# Fitting a minibinder to inositol monophosphatase

This site on an actinomycete inositol monophosphatase mixes aromatic, aliphatic and acidic side chains across helices and loops. A binder must displace water from that uneven surface without crowding it or leaving polar groups buried and unpaired.

Target sequence: MDFGSIGLCHVAAGFTDCMVEFAKGFAIWDLAPGHYILNAAGGAVLDLEGHPIPLDYRLTTLADIGEAMNRRQKFVAATDLKLAQDVLKAMTKA

The starting minibinder, 86 residues long: HLKDNKKFIESLEKLEKKLEEYVKEAKSKEEAIEKFLEAILKNKELSNPVRAIYLSLIFSLEDSSKEEFLKEFKDYVELFKKVLQQ

The two are predicted to dock like this:
Amino acid sequence: MDFGSIGLCHVAAGFTDCMVEFAKGFAIWDLAPGHYILNAAGGAVLDLEGHPIPLDYRLTTLADIGEAMNRRQKFVAATDLKLAQDVLKAMTKA
Amino acid sequence: HLKDNKKFIESLEKLEKKLEEYVKEAKSKEEAIEKFLEAILKNKELSNPVRAIYLSLIFSLEDSSKEEFLKEFKDYVELFKKVLQQ
């Protein structure tokens, strides 16, 4: 059992510069808390196509929570948008 | 920075205290989790960041006794408070 958002919290705190998850993806429960925190700290979370992942997680009803449990999300998270973009470019060069 | 987070931190502390109450009253961690999840869902005034933190913690802590669950929960809340207070 792991709290997946710890890595994003470390980016938000400035202990690390970036974090990537491109294998299986995070469950929304592992991503959403750290995403909110990193966004508030000025960081960025992009999907693997380079698009910002929206902060529109719906978490207020059991139906919302059930829907969130069925999602997996791959991402690049970083202390700022340019770094996230640069990391993604580096990852995708053959 | 998260410098205007005093009310947010107070919300985290209030929910932590409610979890302590449910752990003391419940016969198992599963019962405590169920009561706490119900309380979070009933409280429509919680912000989505607070909801996300507590739901993530609830779903992440599978292999603990109810006392170990409460301790781990408190440790994670302390981590979040440190990040929010930067």
């Amino acid at each position: 059992m792991d709290f997946g958002s710890i890595g994003l919290c470390h980016v938000a705190a400035g202990f690390t510069d970036c974090m990537v998850e491109f294998a299986k993806g995070f469950a929304i429960w592992d991503l959403a808390p750290g995403h909110y925190i990193l966004n508030a700290a000025g960081g960025a979370v992009l999907d693997l196509e380079g698009h910002p992942i929206p902060l529109d997680y719906r978490l207020t009803t059991l139906a919302d929570i059930g829907e969130a449990m069925n999602r997996r999300q791959k991402f690049v998270a970083a202390t700022d948008l340019k770094l996230a973009q640069d990391v993604l470019k580096a990852m995708t060069k053959a | 920075h998260l410098k205007d987070n005093k009310k947010f931190i107070e919300s985290l502390e209030k929910l932590e205290k409610k979890l302590e109450e449910y752990v003391k009253e419940a016969k198992s961690k599963e019962e405590a989790i169920e009561k706490f999840l119900e309380a979070i869902l009933k409280n429509k005034e919680l912000s989505n960041p607070v909801r996300a933190i507590y739901l993530s913690l609830i779903f992440s802590l599978e292999d603990s006794s109810k006392e170990e669950f409460l301790k781990e929960f408190k440790d994670y809340v302390e981590l979040f408070k440190k990040v929010l207070q930067q």

All structures and changes in binding here come from computation, not experiment. Each trial modifies the current lead, the best design so far, and is compared with it. Residues belong to the binder unless labelled as the target's.

## Trial 1: L55I, S56G and V83I

With L55I, S56G and V83I, predicted affinity is much higher than for the starting design, which has no reliable placement on the target. In helix 3, I55 meets target L59, while G56 grazes target F3, W29 and P33. In helix 4, I83 rests against target C9, A12, A13 and I37. Glycine may allow a closer approach while the isoleucines fill nonpolar space, but their contributions cannot be separated. This becomes the current lead.

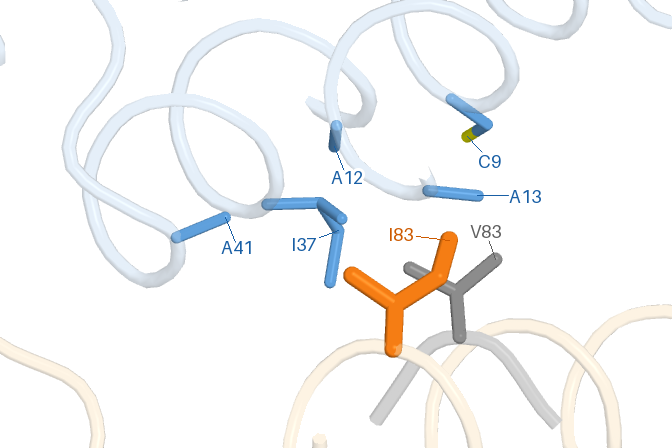
V83I, with the old side chain gray, the new one orange, and target C9, A12, A13 and I37 blue. Only one of the repeated predictions is pictured each time, with dashes for its possible hydrogen bonds; only those that persist from model to model count as bonds in the text.

## Trial 2: F59M

F59M leaves predicted affinity essentially unchanged. In helix 3, F59 touches target W29 and I65. Methionine keeps only the tryptophan contact, while S60 gains a hydrogen bond to the backbone of target G4. Loss and gain may cancel, and the current lead stays.

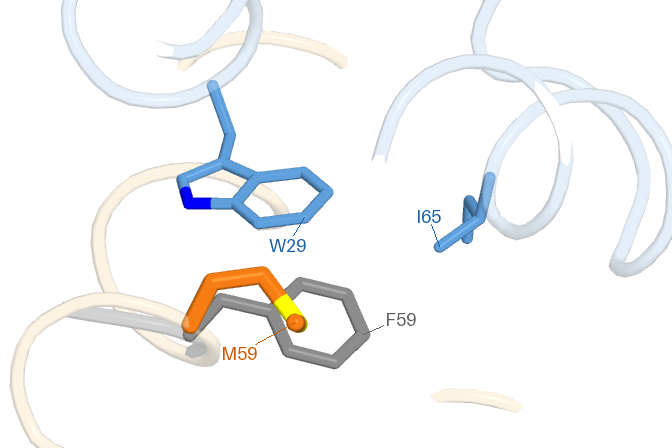
F59M beside target W29 and I65.

## Trial 3: I55F, L79N and I83A

The I55F, L79N and I83A variant is predicted to bind much more weakly, and no dependable complex emerges. Previously, I55 met target L59, L79 brushed target I6 and C9, and I83 covered the patch around target A12. A bulky ring, a polar amide and a shortened side chain could each disturb that nonpolar fit. None is kept.

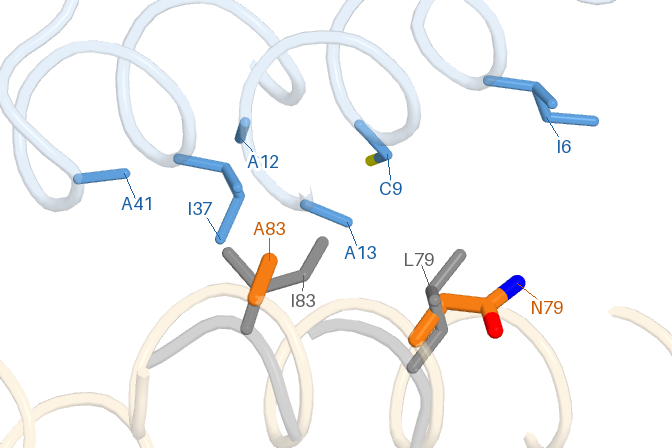
I83A and L79N near target I6, C9, A12, A13 and I37.

## Trial 4: L41H

L41H lowers predicted affinity. From helix 2, leucine spans target T60, T61, L62 and I65. Histidine hydrogen-bonds to the backbone of target T60 but lies against only target T61. The new bond apparently fails to repay the lost hydrophobic contact, so leucine stays.

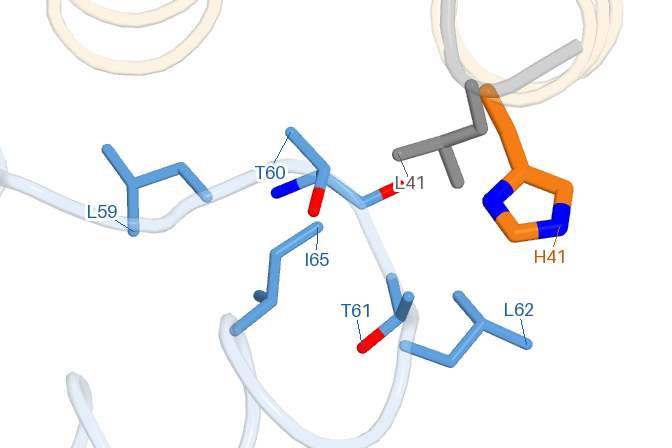
L41H beside target T60, T61, L62 and I65.

## Trial 5: P49Y and I53L

Predicted affinity is lower with P49Y and I53L, both in helix 3. Proline touches target Y36; tyrosine adds target A32, L55 and Y57, with a hydrogen bond to the target L55 backbone. Position 53 keeps target P33 but trades target I37 for F3. The wider contacts do not explain the decline, and the pair is dropped.

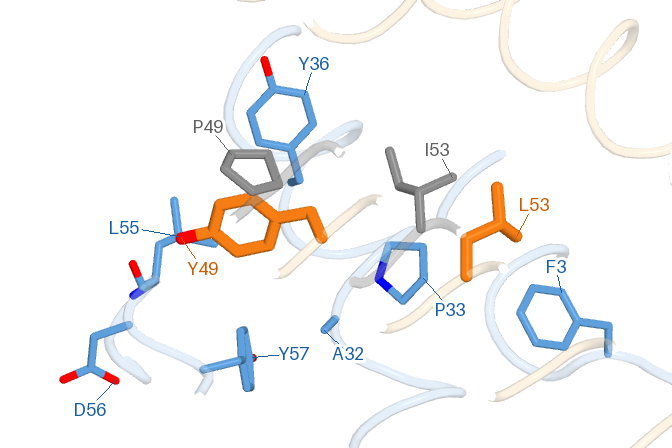
P49Y and I53L among target F3, P33, Y36, L55 and Y57.

## Trial 6: L41N and I53Y

Together, L41N and I53Y give much lower predicted affinity, leaving the binder's placement uncertain. Asparagine may be too polar to replace leucine against target L62 and I65, and tyrosine may be too large where isoleucine met target P33 and I37. Both are discarded.

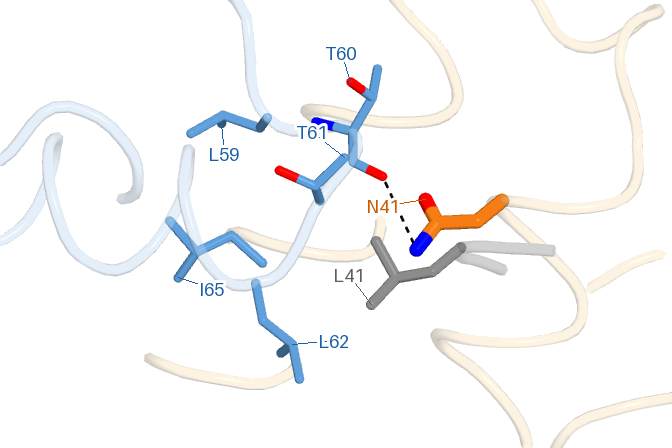
L41N near target T60, T61, L62 and I65.

## Trial 7: L41I and I83M

With L41I and I83M, the design is predicted to bind much more weakly, and the current lead stands. No trustworthy structure shows what becomes of the contacts around target L62 and C9. Both substitutions preserve hydrophobicity, which suggests that branching or length matters at one or both positions.

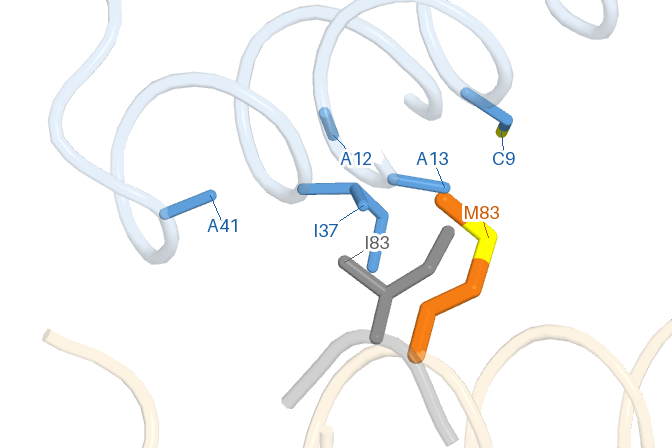
I83M beside target C9, A12, A13 and I37.

## Trial 8: I53V

I53V raises predicted affinity. Valine, one carbon smaller, keeps target P33 and meets target Y36 in place of I37. Elsewhere, F8 in helix 1 gains target Y36 and I37, and N48 hydrogen-bonds to target D56, although A52 loses target Y36. Trimming one side chain may let its neighbours settle more favorably. V53 joins the current lead.

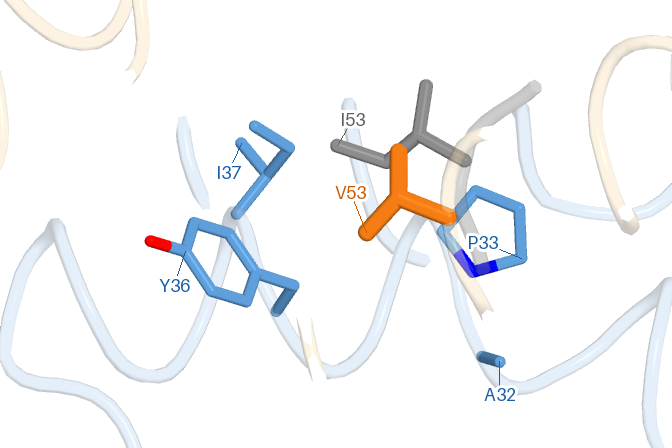
I53V among target P33, Y36 and I37.

## Trial 9: E34I, V50Q and F59M

Combining E34I, V50Q and F59M yields lower predicted affinity. Position 34, in helix 2, has no persistent target contact before or after. Glutamine only skims target Y36, where valine sat firmly, and M59 again loses target I65. Since F59M alone was neutral earlier, V50Q is a plausible cause, though unproven. The set is rejected.

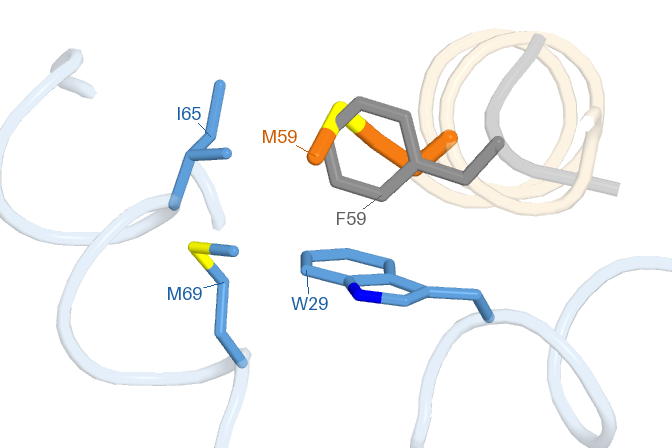
F59M near target W29, I65 and M69.

## Trial 10: N48R, A52L and S60G

Predicted affinity is much lower after N48R, A52L and S60G, all in helix 3. In the current lead, which is retained, N48 hydrogen-bonds to target D56, A52 touches target Y57 and S60 touches target F3. The variant cannot be placed reliably. Leucine might crowd the interface, or glycine might loosen the helix.

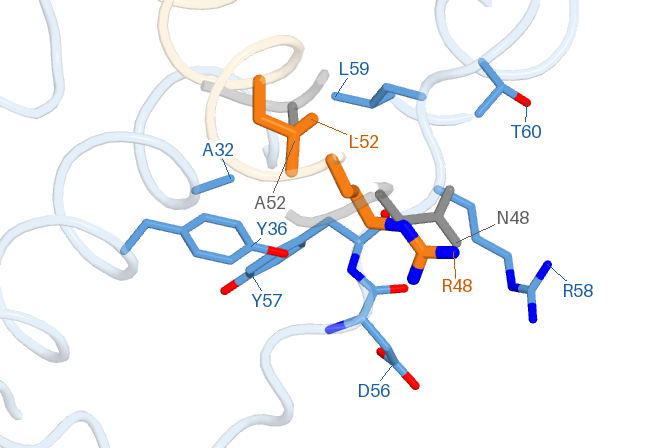
N48R and A52L near target Y36, D56, Y57 and L59.

## Trial 11: R51Q, L57F and F59L

The design carrying R51Q, L57F and F59L is predicted to bind much more weakly and is set aside. The old helix 3 side chains supported contacts across the site: R51 with target T60, L57 with target F3, and F59 with target W29 and I65. Without a credible new complex, the cause remains unresolved.

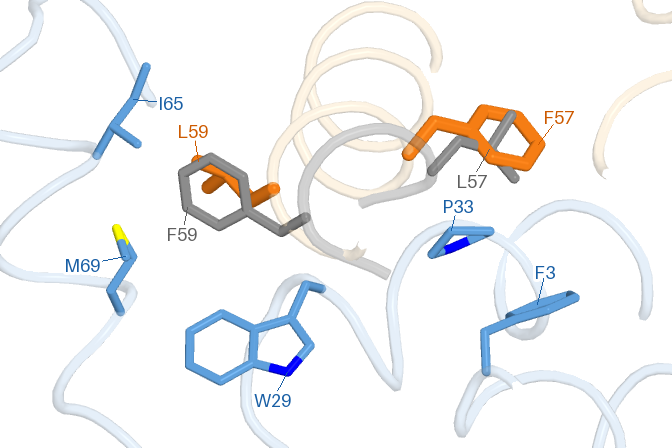
F59L and L57F among target F3, W29, P33 and I65.

## Trial 12: N48E, E72S and I83V

N48E, E72S and I83V sharply lower predicted affinity. Glutamate loses the hydrogen bond to target D56 and lies against target Y36 instead, possibly because the two carboxylates repel. V83 loses target C9 while gaining target A13, and position 72 has no lasting contact in either form. The current lead is unchanged.

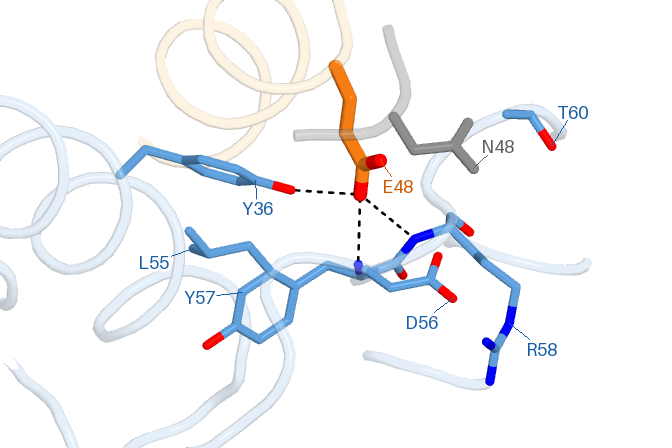
N48E near target Y36, L55 and D56.

## Trial 13: L57R

L57R alone makes predicted affinity much lower, and the bound arrangement becomes uncertain. Leucine lay against the ring of target F3. Arginine probably brings a charge into nonpolar surroundings, where shedding its water is costly. Leucine is retained.

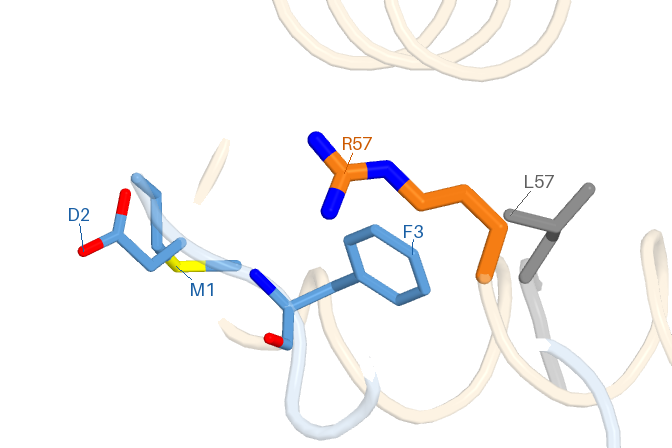
L57R, overlaid on the earlier design's pose, beside target M1, D2 and F3.

## Trial 14: L84V

The L84V variant is predicted to bind more weakly. Near the end of helix 4, leucine reaches target I37 and A40, whereas valine only brushes the latter. Y76 and F80 also lose interactions with target F3. Valine's shorter reach and poorer helix propensity may both contribute, and L84 stays.

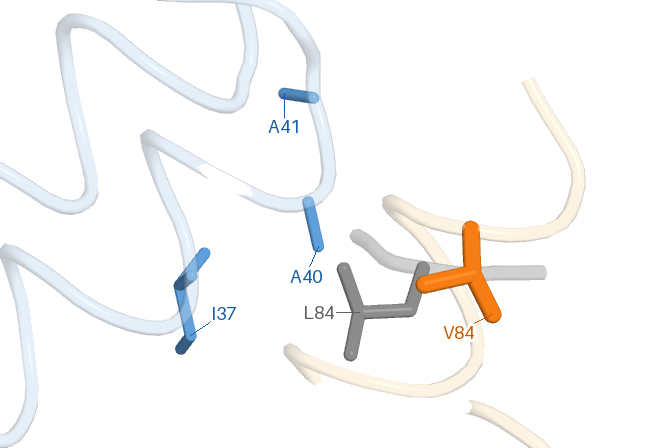
L84V beside target I37, A40 and A41.

## Trial 15: N48R, A52L and F73M

With N48R, A52L and F73M, predicted affinity is much lower. R48 hydrogen-bonds to the backbone of target Y57, replacing the bond to target D56. Alanine at 52 touched only target Y57; leucine adds target A32, Y36 and L59, while F8 and V50 lose target Y36. Position 73 makes no consistent contact. As in trial 10, leucine may act as a wedge, though it is never tested alone. Nothing carries forward.

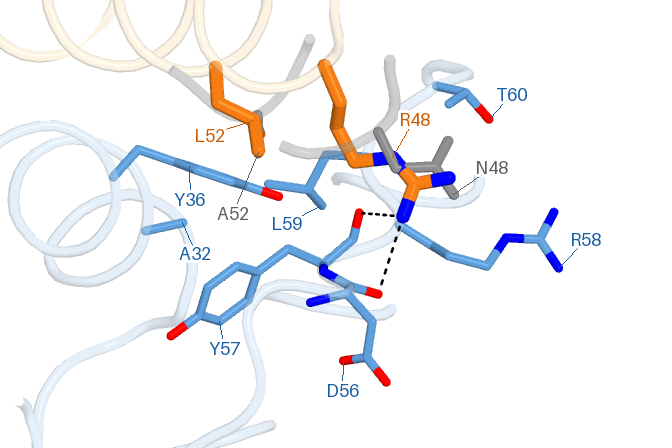
N48R and A52L among target A32, Y36, D56, Y57 and L59.

## Trial 16: F59M, E72K and Y76M

The F59M, E72K and Y76M variant is predicted to bind more tightly. In helix 4, M76 gives up tyrosine's hydrogen bond to the target F3 backbone but contacts both target M1 and F3. K72 newly grazes target M1, M59 keeps target W29 but loses I65, and L57 shifts from target F3 to P33. Flexible methionine may suit the target's N-terminal loop, though no substitution earns individual credit. All three enter the current lead.

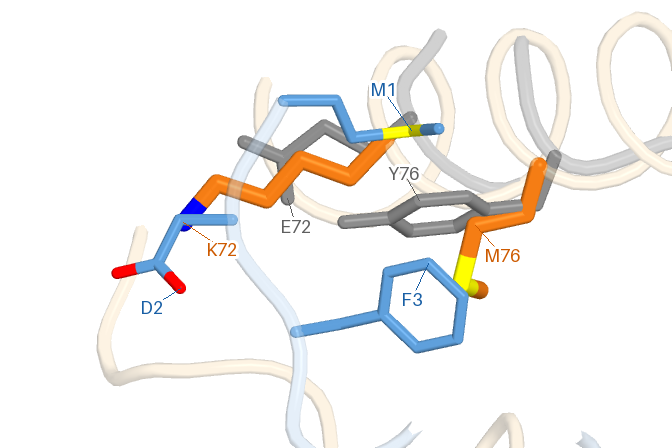
Y76M and E72K beside target M1, D2 and F3.

## Trial 17: L57V

Predicted affinity is lower with L57V. Both side chains touch target P33, so the contacts offer no clear explanation. The shorter, beta-branched valine may fill the space less well or strain helix 3. Leucine remains.

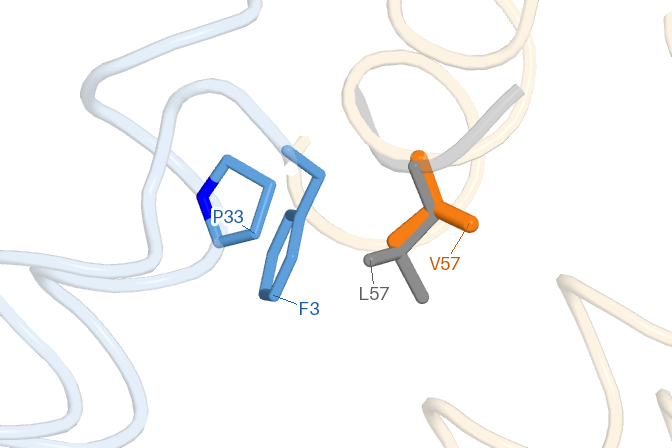
L57V near target F3 and P33.

## Trial 18: N48R and Y54F

Pairing N48R with Y54F gives higher predicted affinity. Arginine replaces the hydrogen bond to target D56 with a salt bridge and touches target T60, which R51 releases. Neither ring at 54 holds a stable target contact. Charge pairing is a likely explanation, although Y54F could help indirectly. Both earlier designs with R48 also carried A52L, which may have masked a benefit. This pair joins the current lead.

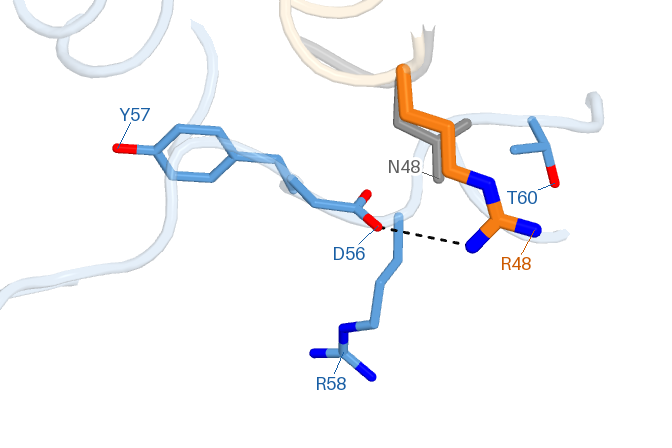
N48R beside target D56, Y57, R58 and T60.

## Trial 19: L79M

L79M results in lower predicted affinity. Leucine in helix 4 touches only target C9, while methionine also reaches target M1, F3 and I6. However, L37 loses target I65, L57 loses target F3 and S60 loses target W29. The longer side chain may gain local contact at the expense of the wider fit, and it is not adopted.

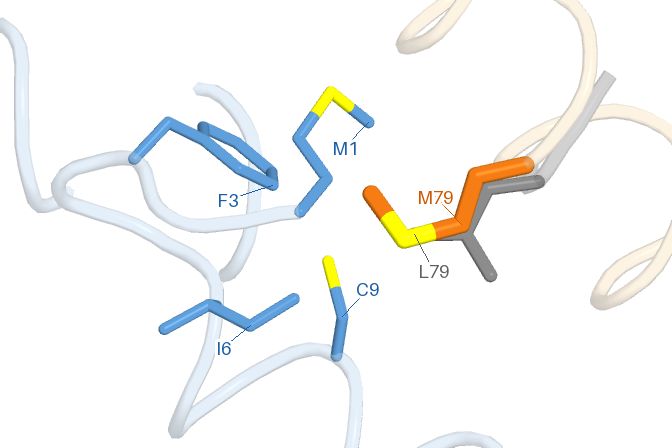
L79M among target M1, F3, I6 and C9.

## The resulting design

The best design overall comes from trial 18. It carries N48R, I53V, Y54F, L55I, S56G, F59M, E72K, Y76M and V83I, has a confidently modelled interface, and is predicted to bind much more tightly than the start.

Its sequence: HLKDNKKFIESLEKLEKKLEEYVKEAKSKEEAIEKFLEAILKNKELSRPVRAVFIGLIMSLEDSSKEEFLKKFKDMVELFKKILQQ

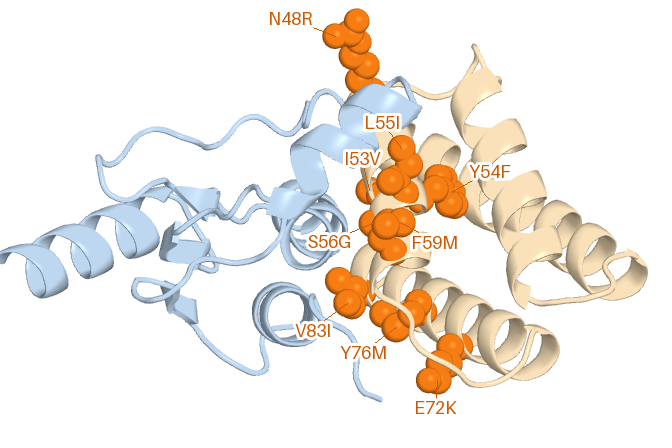
The whole complex, with the target pale blue, the binder pale orange, and side chains that differ from the start as orange spheres.

## What this target wants from a binder

The predictions favor a broad nonpolar face with closely matched side-chain sizes. Helix 3 presents compact P49, V50, A52 and V53 to the surface formed by target P33, Y36 and Y57. I55 and M59 meet target W29, with phenylalanine comparable at 59. Against target F3 and P33, leucine at 57 is preferred to valine or arginine.

On one flank, L41 covers target T60, T61, L62 and I65. On the other, M76, L79, F80, I83 and L84 supply hydrophobic contact around target F3, C9, I37 and A40. Opposite target D56, the favored design places arginine at 48 while keeping alanine at 52.

The predictions discourage polar replacements at 41 and 57, shortening L84, and lengthening L79. Evidence from combined substitutions also cautions against bulk at 52 or 53, an acid at 48, and replacing I83. An added contact or hydrogen bond is best judged by what happens to the packing around it.